Student: The target is dihydroneopterin aldolase from Arenicella: MDLIYLNGLELKCTIGVWDWEQAIQQTLHADVQVGTNTSLPAKTDDLADAVDYHKMTVRLQEVAKAQNYALLETLAEKIADCVLTEFATDYVKIKLDKGAAVKGVRHVGVIIERKSAHR

The starting design is a 78-residue minibinder: GEIEELIEEISEEVYEVLEENDDLEDVDRNELIEVMEEIMEEWGVENLPDEEQDEIYERVLERMGEIIRAVKEEKESQ

Predicted structure:
């Protein structure tokens, strides 16, 4: 299985369990790996046969803004669902990085891996 | 004392960041944390005992929340 990836994708969202976090935005960084077969687009050299990472960027940024979130886990699941249902793939791995949120911790985040049940 | 002076300095910079934006939803948490960390570094907070560092961090976050709520209420009343 080949992978297409987006690293350092900026997601502007409202996220956090505290009331003041809900009043402002935060930029998160996402690394997204998407399962695919690159052999066909490599032969045709046709964007229609490839994973459209520009469209994916737009869609994931829309998901991040579609609601306010309390937990990183919730946003990560929404991103995974978007990728698996809208981009014709059976595999996604997502790392969300919230940065410094806790004293003594430079980066807090979540990593999830999801596979379609109908491979 | 020193902790209150540090918190007041952080408070002033947080207010400036909030007032530079017409809407709070354009304010990024990452910028507020950066301002806080820069001032704490200037004051040498990392050189203090762990217990004092914890107290300062907790007080700064509490104060930041108070400021954000106050600015939100002020902007909504206009």
């Amino acid at each position: 299985m080949d992978l297409i990836y987006l690293n350092g994708l900026e997601l502007k969202c409202t996220i956090g369990v505290w009331d003041w976090e809900q009043a402002i935005q935060q930029t998160l960084h996402a690394d997204v790996q998407v399962g695919t077969n690159t052999s066909l687009p490599a032969k045709t050299d046709d964007l229609a046969d490839a994973v459209d990472y520009h469209k994916m960027t737009v869609r994931l940024q829309e998901v991040a803004k579609a609601q306010n979130y309390a937990l990183l886990e919730t946003l990560a699941e929404k991103i995974a669902d978007c990728v698996l249902t809208e981009f014709a793939t059976d595999y996604v791995k997502i790392k969300l990085d919230k940065g410094a949120a806790v004293k003594g911790v430079r980066h807090v985040g979540v990593i999830i891996e999801r596979k379609s049940a109908h491979r | 004392g020193e902790i209150e002076e540090l918190i007041e300095e952080i408070s002033e910079e947080v207010y400036e960041v909030l007032e530079e934006n017409d809407d709070l939803e354009d304010v990024d948490r990452n910028e507020l944390i950066e301002v806080m960390e820069e001032i704490m570094e200037e004051w040498g907070v990392e050189n203090l005992p762990d217990e004092e560092q914890d107290e300062i961090y907790e007080r700064v976050l509490e104060r930041m929340g108070e400021i954000i709520r106050a600015v939100k209420e002020e902007k909504e009343s206009q």

Where do they meet?

Tutor: Binder residues V27 to N30, running from a loop into helix 2, lie along target I24 to T27. The binder's helix 3 rests against target W20, I24 and K103. Every structure and binding outcome here comes from computation rather than experiment.

Student: Taking that binder as the incumbent, how do the changes L24V, Y57W and I68V affect binding?

Tutor: Very unfavourably, by prediction. The shorter V68 keeps target W20 but loses target I24, as does binder V27. W57 still meets target K103, and binder E25 gains a backbone hydrogen bond to target Q25. Thinner packing may matter, but no single change can be blamed.

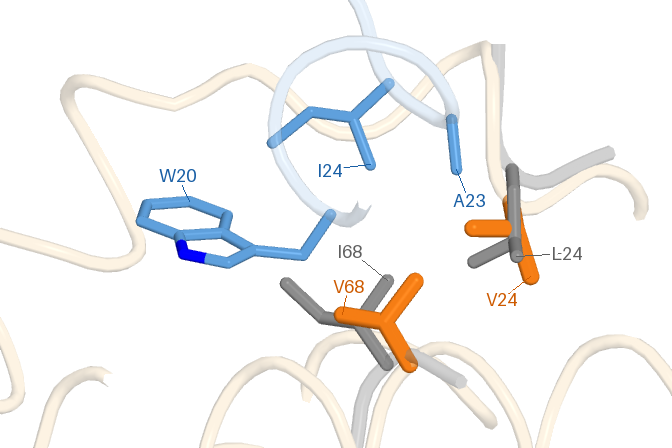
I68V and L24V beside target W20, A23 and I24, with old side chains gray, new ones orange and target residues blue. Throughout, dashed lines are the polar contacts of just the one model drawn; the text goes by what most predictions agree on, which may be fewer bonds.

Student: Is the binder improved by R29Y, Y57W and I68V?

Tutor: It appears not; predicted binding worsens greatly. Binder R29 normally lies against target W20, I24 and Q26 and forms a salt bridge with target E21. Tyrosine lacks that charge, though the mutant cannot be placed reliably enough to read new contacts.

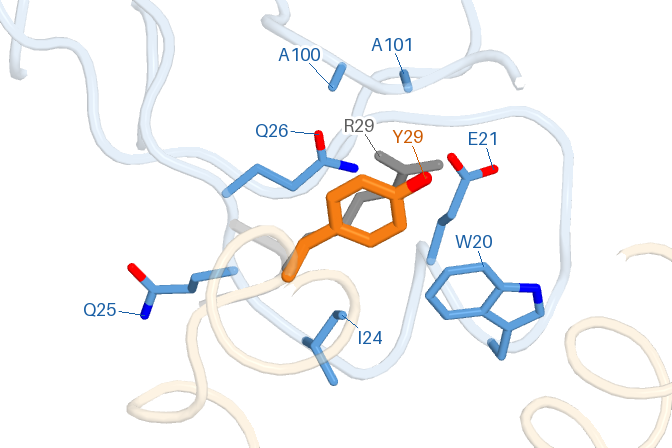
R29Y near target W20, E21, I24 and Q26.

Student: Do R29Y, I33M and Y57W make it stickier?

Tutor: No, it is modelled as far less sticky, with no dependable placement. Binder I33 only grazes target A100, so suspicion falls more on the changes shared with the previous mutant.

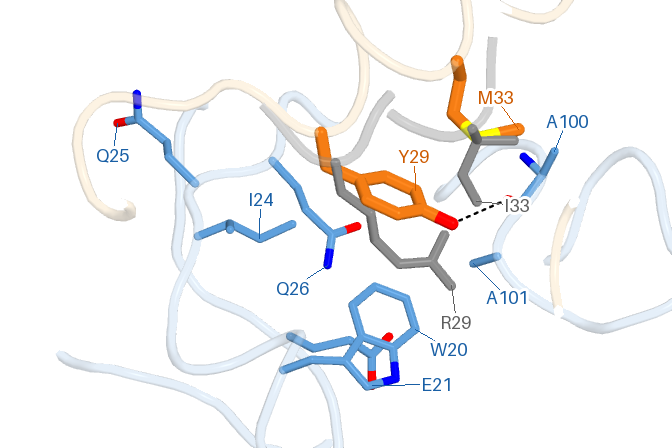
R29Y and I33M near target W20, E21 and A100.

Student: Is binding worse or better with R29H, I33V and D54N?

Tutor: Far worse, in the prediction, and the new contacts are uncertain. Histidine is short and mostly neutral, and asparagine is uncharged, so the salt bridges to target E21 and K103 are probably forfeited.

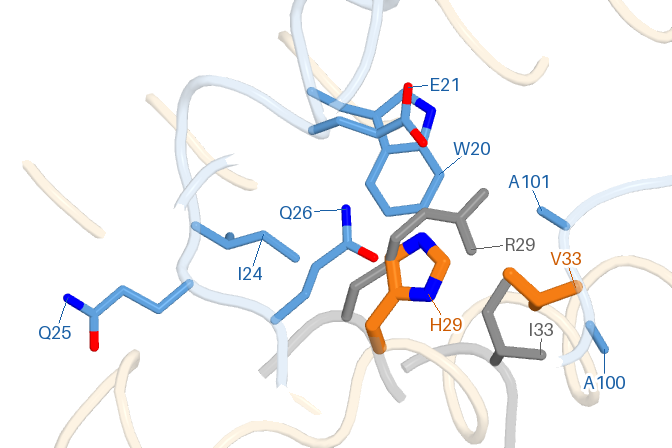
R29H and I33V near target W20, E21 and A100.

Student: Which way does affinity move with L24R, D28S and L61F?

Tutor: Downward, as computed. The binder shifts, and F61 settles against target W18, W20 and V102. However, R24 and S28 find no lasting partner, and the hydrogen bonds from binder positions 28 to 30 to target Q25, Q26 and T27 disappear. The extra packing apparently cannot replace them.

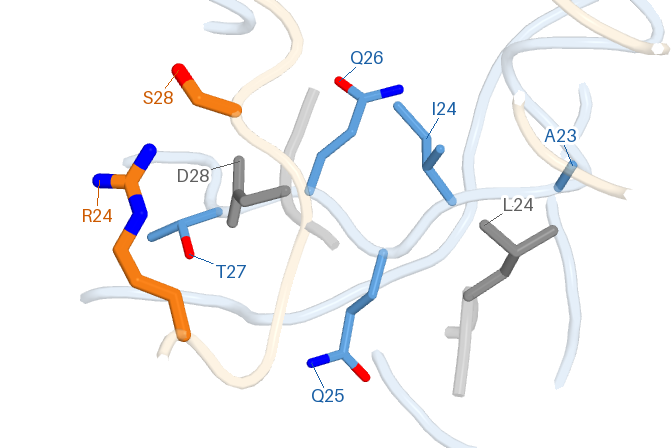
D28S and L24R along target A23 to T27.

Student: Would a mutant with D26E, R29F and N30P be preferred over the incumbent?

Tutor: No, the incumbent is predicted to bind far better. No trustworthy complex emerges, but phenylalanine cannot form a salt bridge with target E21, and proline lacks the hydrogen-bonding groups that binder N30 offers target Q26 and T27.

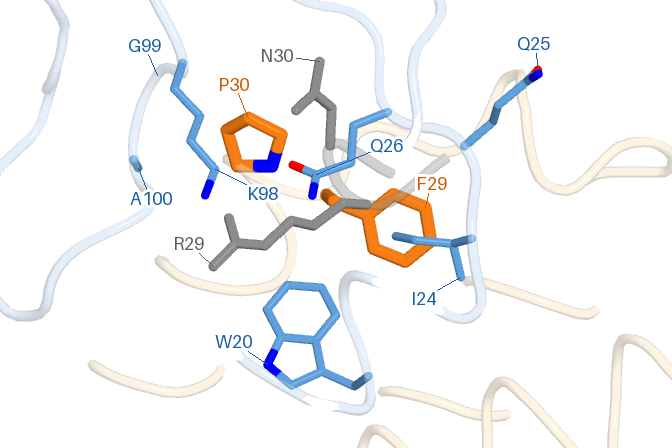
R29F and N30P near target W20, Q26 and K98.

Student: What is the effect of R29S, L32P and K72M?

Tutor: Predicted binding suffers badly, leaving the placement unresolved. Binder L32 and K72 only brush the target beforehand. Serine is probably too short to fill arginine's place, and proline may distort helix 2.

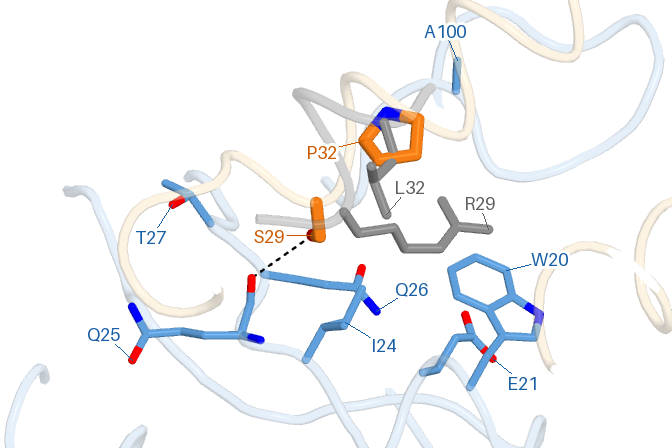
R29S and L32P near target W20, E21 and I24.

Student: Do E25A, R29Y and D54L improve the binder?

Tutor: It appears not; computed binding is much weaker. Y29 keeps arginine's packing and its backbone hydrogen bond to target Q25, but loses the links to target E21 and A100. L54 gives up the salt bridge to target K103. Binder N30 also loses target Q26, and binder M64 loses target W20. A new salt bridge from binder D28 to target K12 does not rescue it, and bulk at position 29 seems insufficient.

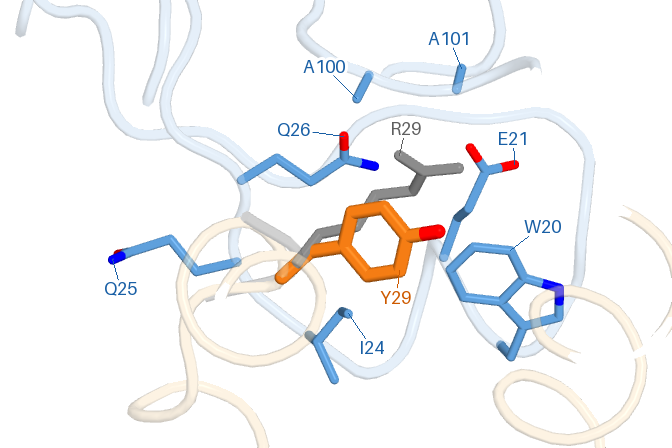
R29Y among target W20, E21, I24, Q25 and Q26.

Student: Do D54N, I68V and R69L make it stickier?

Tutor: Yes, it is predicted to be stickier, and this mutant becomes the incumbent. Where R69 only skims target D19, L69 packs against target D19 and W20. V68 keeps target W20 while losing I24, and N54 trades the salt bridge with target K103 for a hydrogen bond. Leucine against the tryptophan ring is a plausible source of the gain, though it is not tested alone.

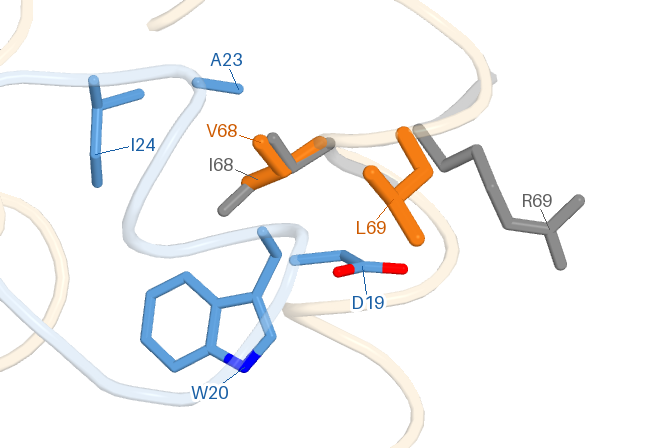
I68V and R69L beside target D19, W20 and I24.

Student: On that new incumbent, is binding worse or better with L24E, E37Q and N54R?

Tutor: Much worse, as modelled. R54 loses the hydrogen bond to target K103, perhaps through charge repulsion. Q37 stays marginal, E24 loses touch with the target, and binder V27 lets go of target I24 and Q25, so a disturbed loop may also contribute.

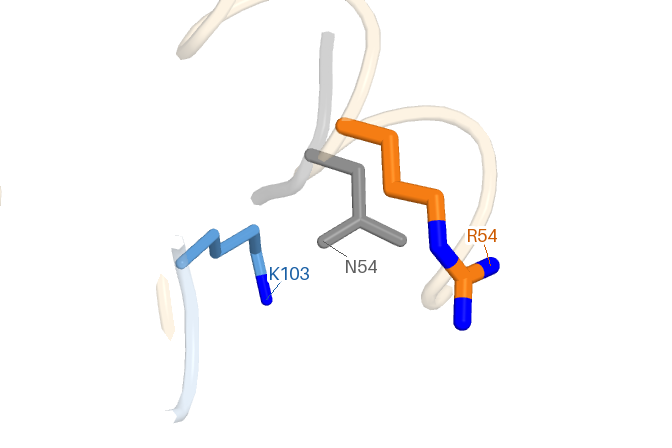
N54R beside target K103.

Student: Where does affinity go with V27T, L32Y and L69N?

Tutor: Sharply downward in the prediction, with no clear bound arrangement. Binder V27 and L69 offer nonpolar surfaces to target I24 and W20, and polar replacements plausibly suit those partners less.

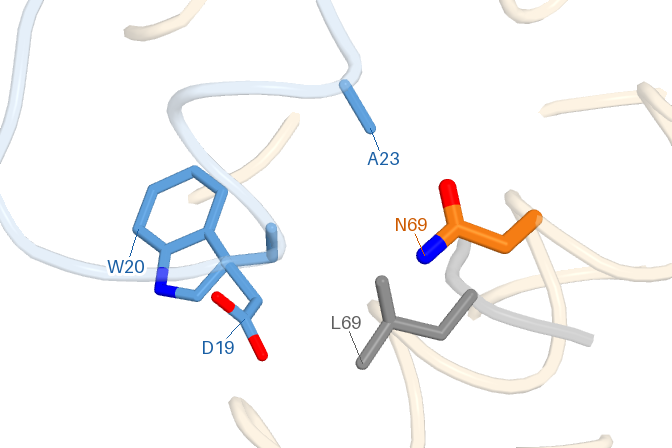
L69N near target D19, W20 and A23.

Student: Would R29V, E37R and L69Y be preferred for engaging the target?

Tutor: No, the incumbent is expected to bind far better. The mutant's contacts are unresolved, but valine cannot supply the salt bridge to target E21, and tyrosine may crowd target D19 and W20.

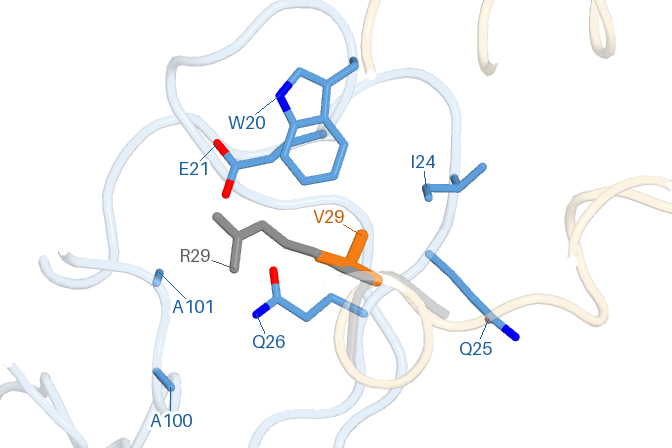
R29V near target W20, E21 and Q26.

Student: How would you characterise V27L, N30Y and V68S?

Tutor: As strongly unfavourable for predicted binding, with no credible placement. Tyrosine may not reproduce asparagine's hydrogen bonds to target Q26 and T27, while serine offers target W20 little nonpolar surface.

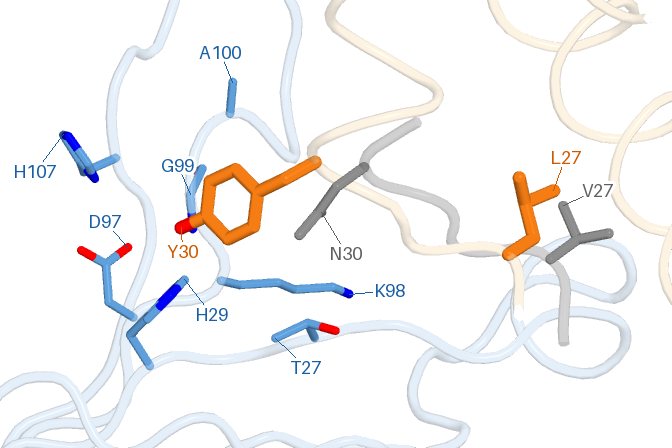
N30Y and V27L with target T27, H29, K98 and A100.

Student: Is the binder improved by E25N, D28S and L32F?

Tutor: It appears not; modelled binding falls steeply and the geometry is uncertain. Binder D28 hydrogen-bonds to target T27, and the earlier mutant containing D28S loses that link, so serine may fall short here too.

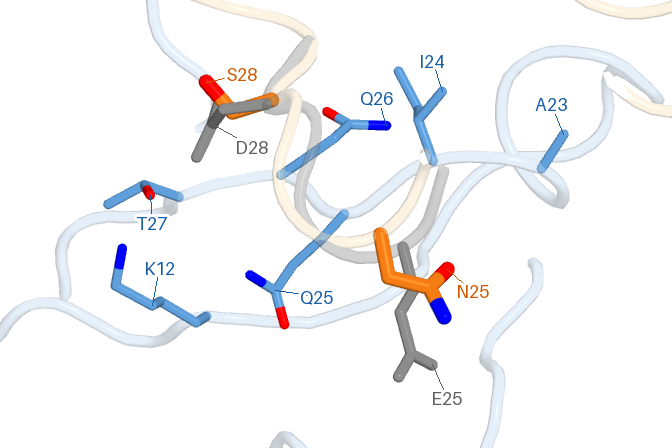
D28S and E25N near target K12, Q25, Q26 and T27.

Student: Is it stickier with L32F, G65S and L69I?

Tutor: No, far less sticky by prediction, and there are no reliable contacts to explain why. Binder G65 and L69 both sit by target W20, where added bulk or different branching might fit poorly. L32F, shared with the previous mutant, could equally be responsible.

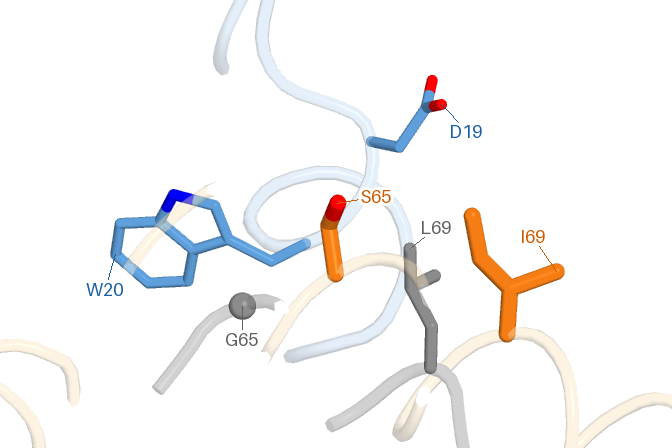
L69I and G65S beside target D19 and W20.

Student: Worse or better with R29Q, G65L and V68T?

Tutor: Far worse, as computed, without a settled complex. Glutamine lacks the charge to pair with target E21, while the other changes put bulk and polarity next to target W20.

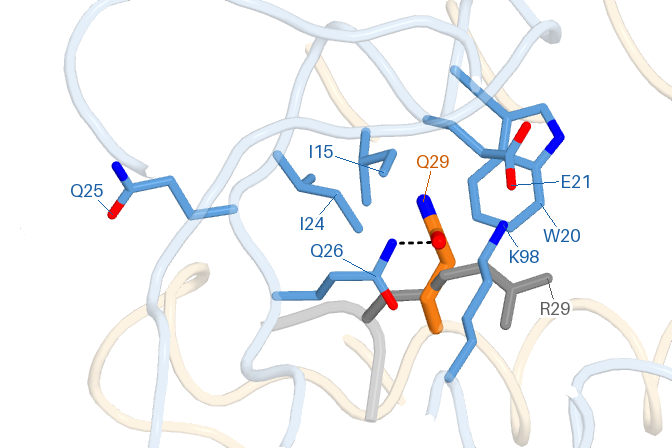
R29Q near target W20, E21, Q26 and K98.

Student: Which direction does affinity take with E25Q, N30Q and L69M?

Tutor: Predicted affinity moves downward. The binder's new Q25 hydrogen-bonds to target T14 and the backbone of target Q22 and A23, and M69 retains leucine's partners. Yet binder Q30 loses target Q26 and T27, and binder V27 slips off target I24. Side-chain length may therefore matter at position 30, even with the same amide.

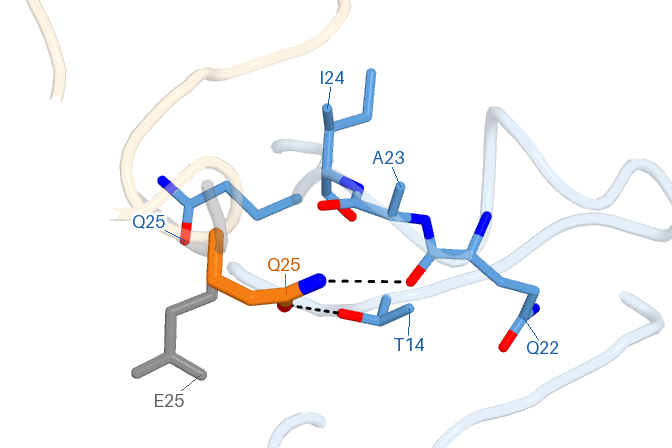
E25Q near target T14, Q22, A23 and I24.

Student: Would L24H, D28N and N30K be preferred over the incumbent?

Tutor: No, the incumbent is modelled as binding far better. The mutant has no convincing placement, possibly because it alters both binder residues that hydrogen-bond to target T27.

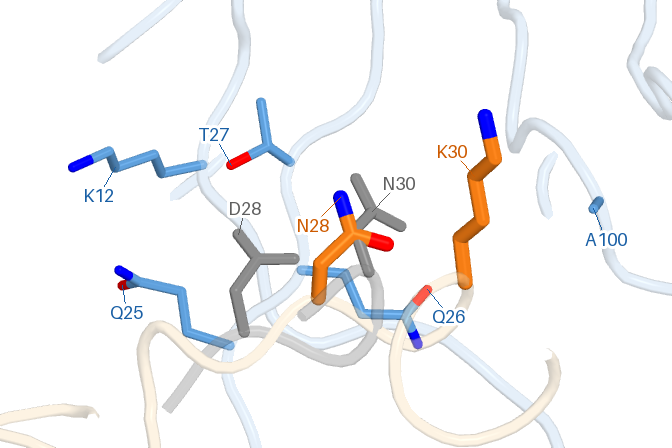
D28N and N30K near target K12, Q26 and T27.

Student: What effect do E25P, I33M and K75R have?

Tutor: A favourable one: predicted binding improves, and these changes are kept. P25 stays in light contact with target A23 to Q25, M33 just reaches target A100, and R75 has no stable partner. Elsewhere, binder R29 gains packing against target E21 and binder K72 against target A23, while binder D28 packs less against target T27. Proline might steady the loop, but the contacts do not clearly explain the gain.

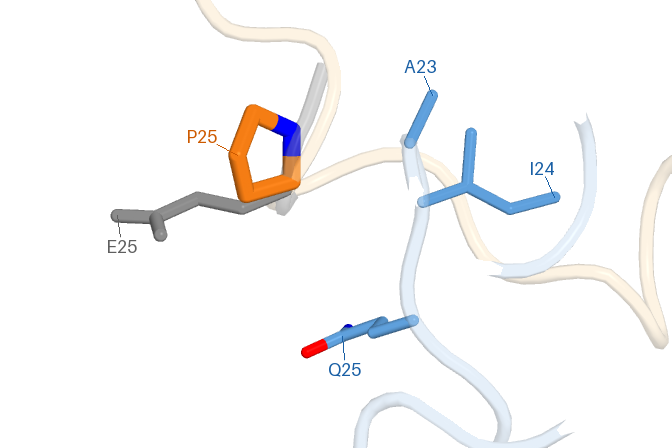
E25P beside target A23, I24 and Q25.

Student: Which design is best overall?

Tutor: That one, which is predicted to bind far better than the start. It carries E25P, I33M, D54N, I68V, R69L and K75R: GEIEELIEEISEEVYEVLEENDDLPDVDRNELMEVMEEIMEEWGVENLPDEEQNEIYERVLERMGEIVLAVKEERESQ

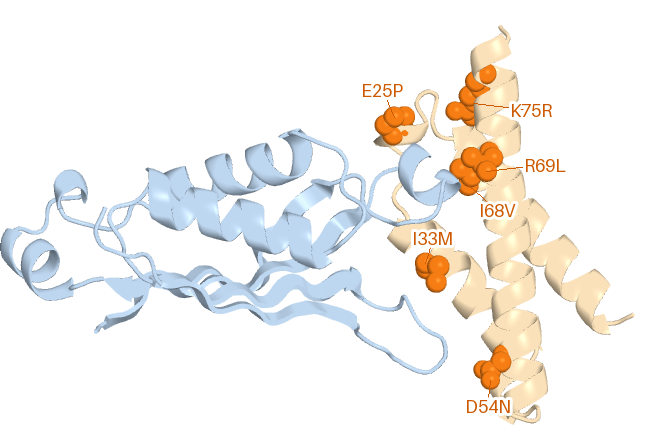
The whole final complex, with the target pale blue, the binder pale orange and side chains that differ from the start as orange spheres.

Student: So what does this target want from a binder?

Tutor: The predictions favour keeping binder positions 27 to 30 intact. That means valine against target I24, backbone hydrogen bonds to target Q25, and short polar D28 and N30 for target Q26 and T27. Arginine at 29 combines packing with a salt bridge to target E21, and every mutant replacing it fares far worse.

On helix 3, they favour nonpolar M64, V68 and L69 around target W20, with K72 against target A23, and Q53, N54 and Y57 around target K103. A negative charge at 54 appears dispensable, and proline is accommodated at loop position 25.

They argue against polar or crowding side chains beside target W20, arginine facing target K103, and new contacts bought at the cost of the central hydrogen bonds. Mutants replacing binder L24 or L32 also all fare poorly. Since the changes always come in groups, each of these preferences remains an inference.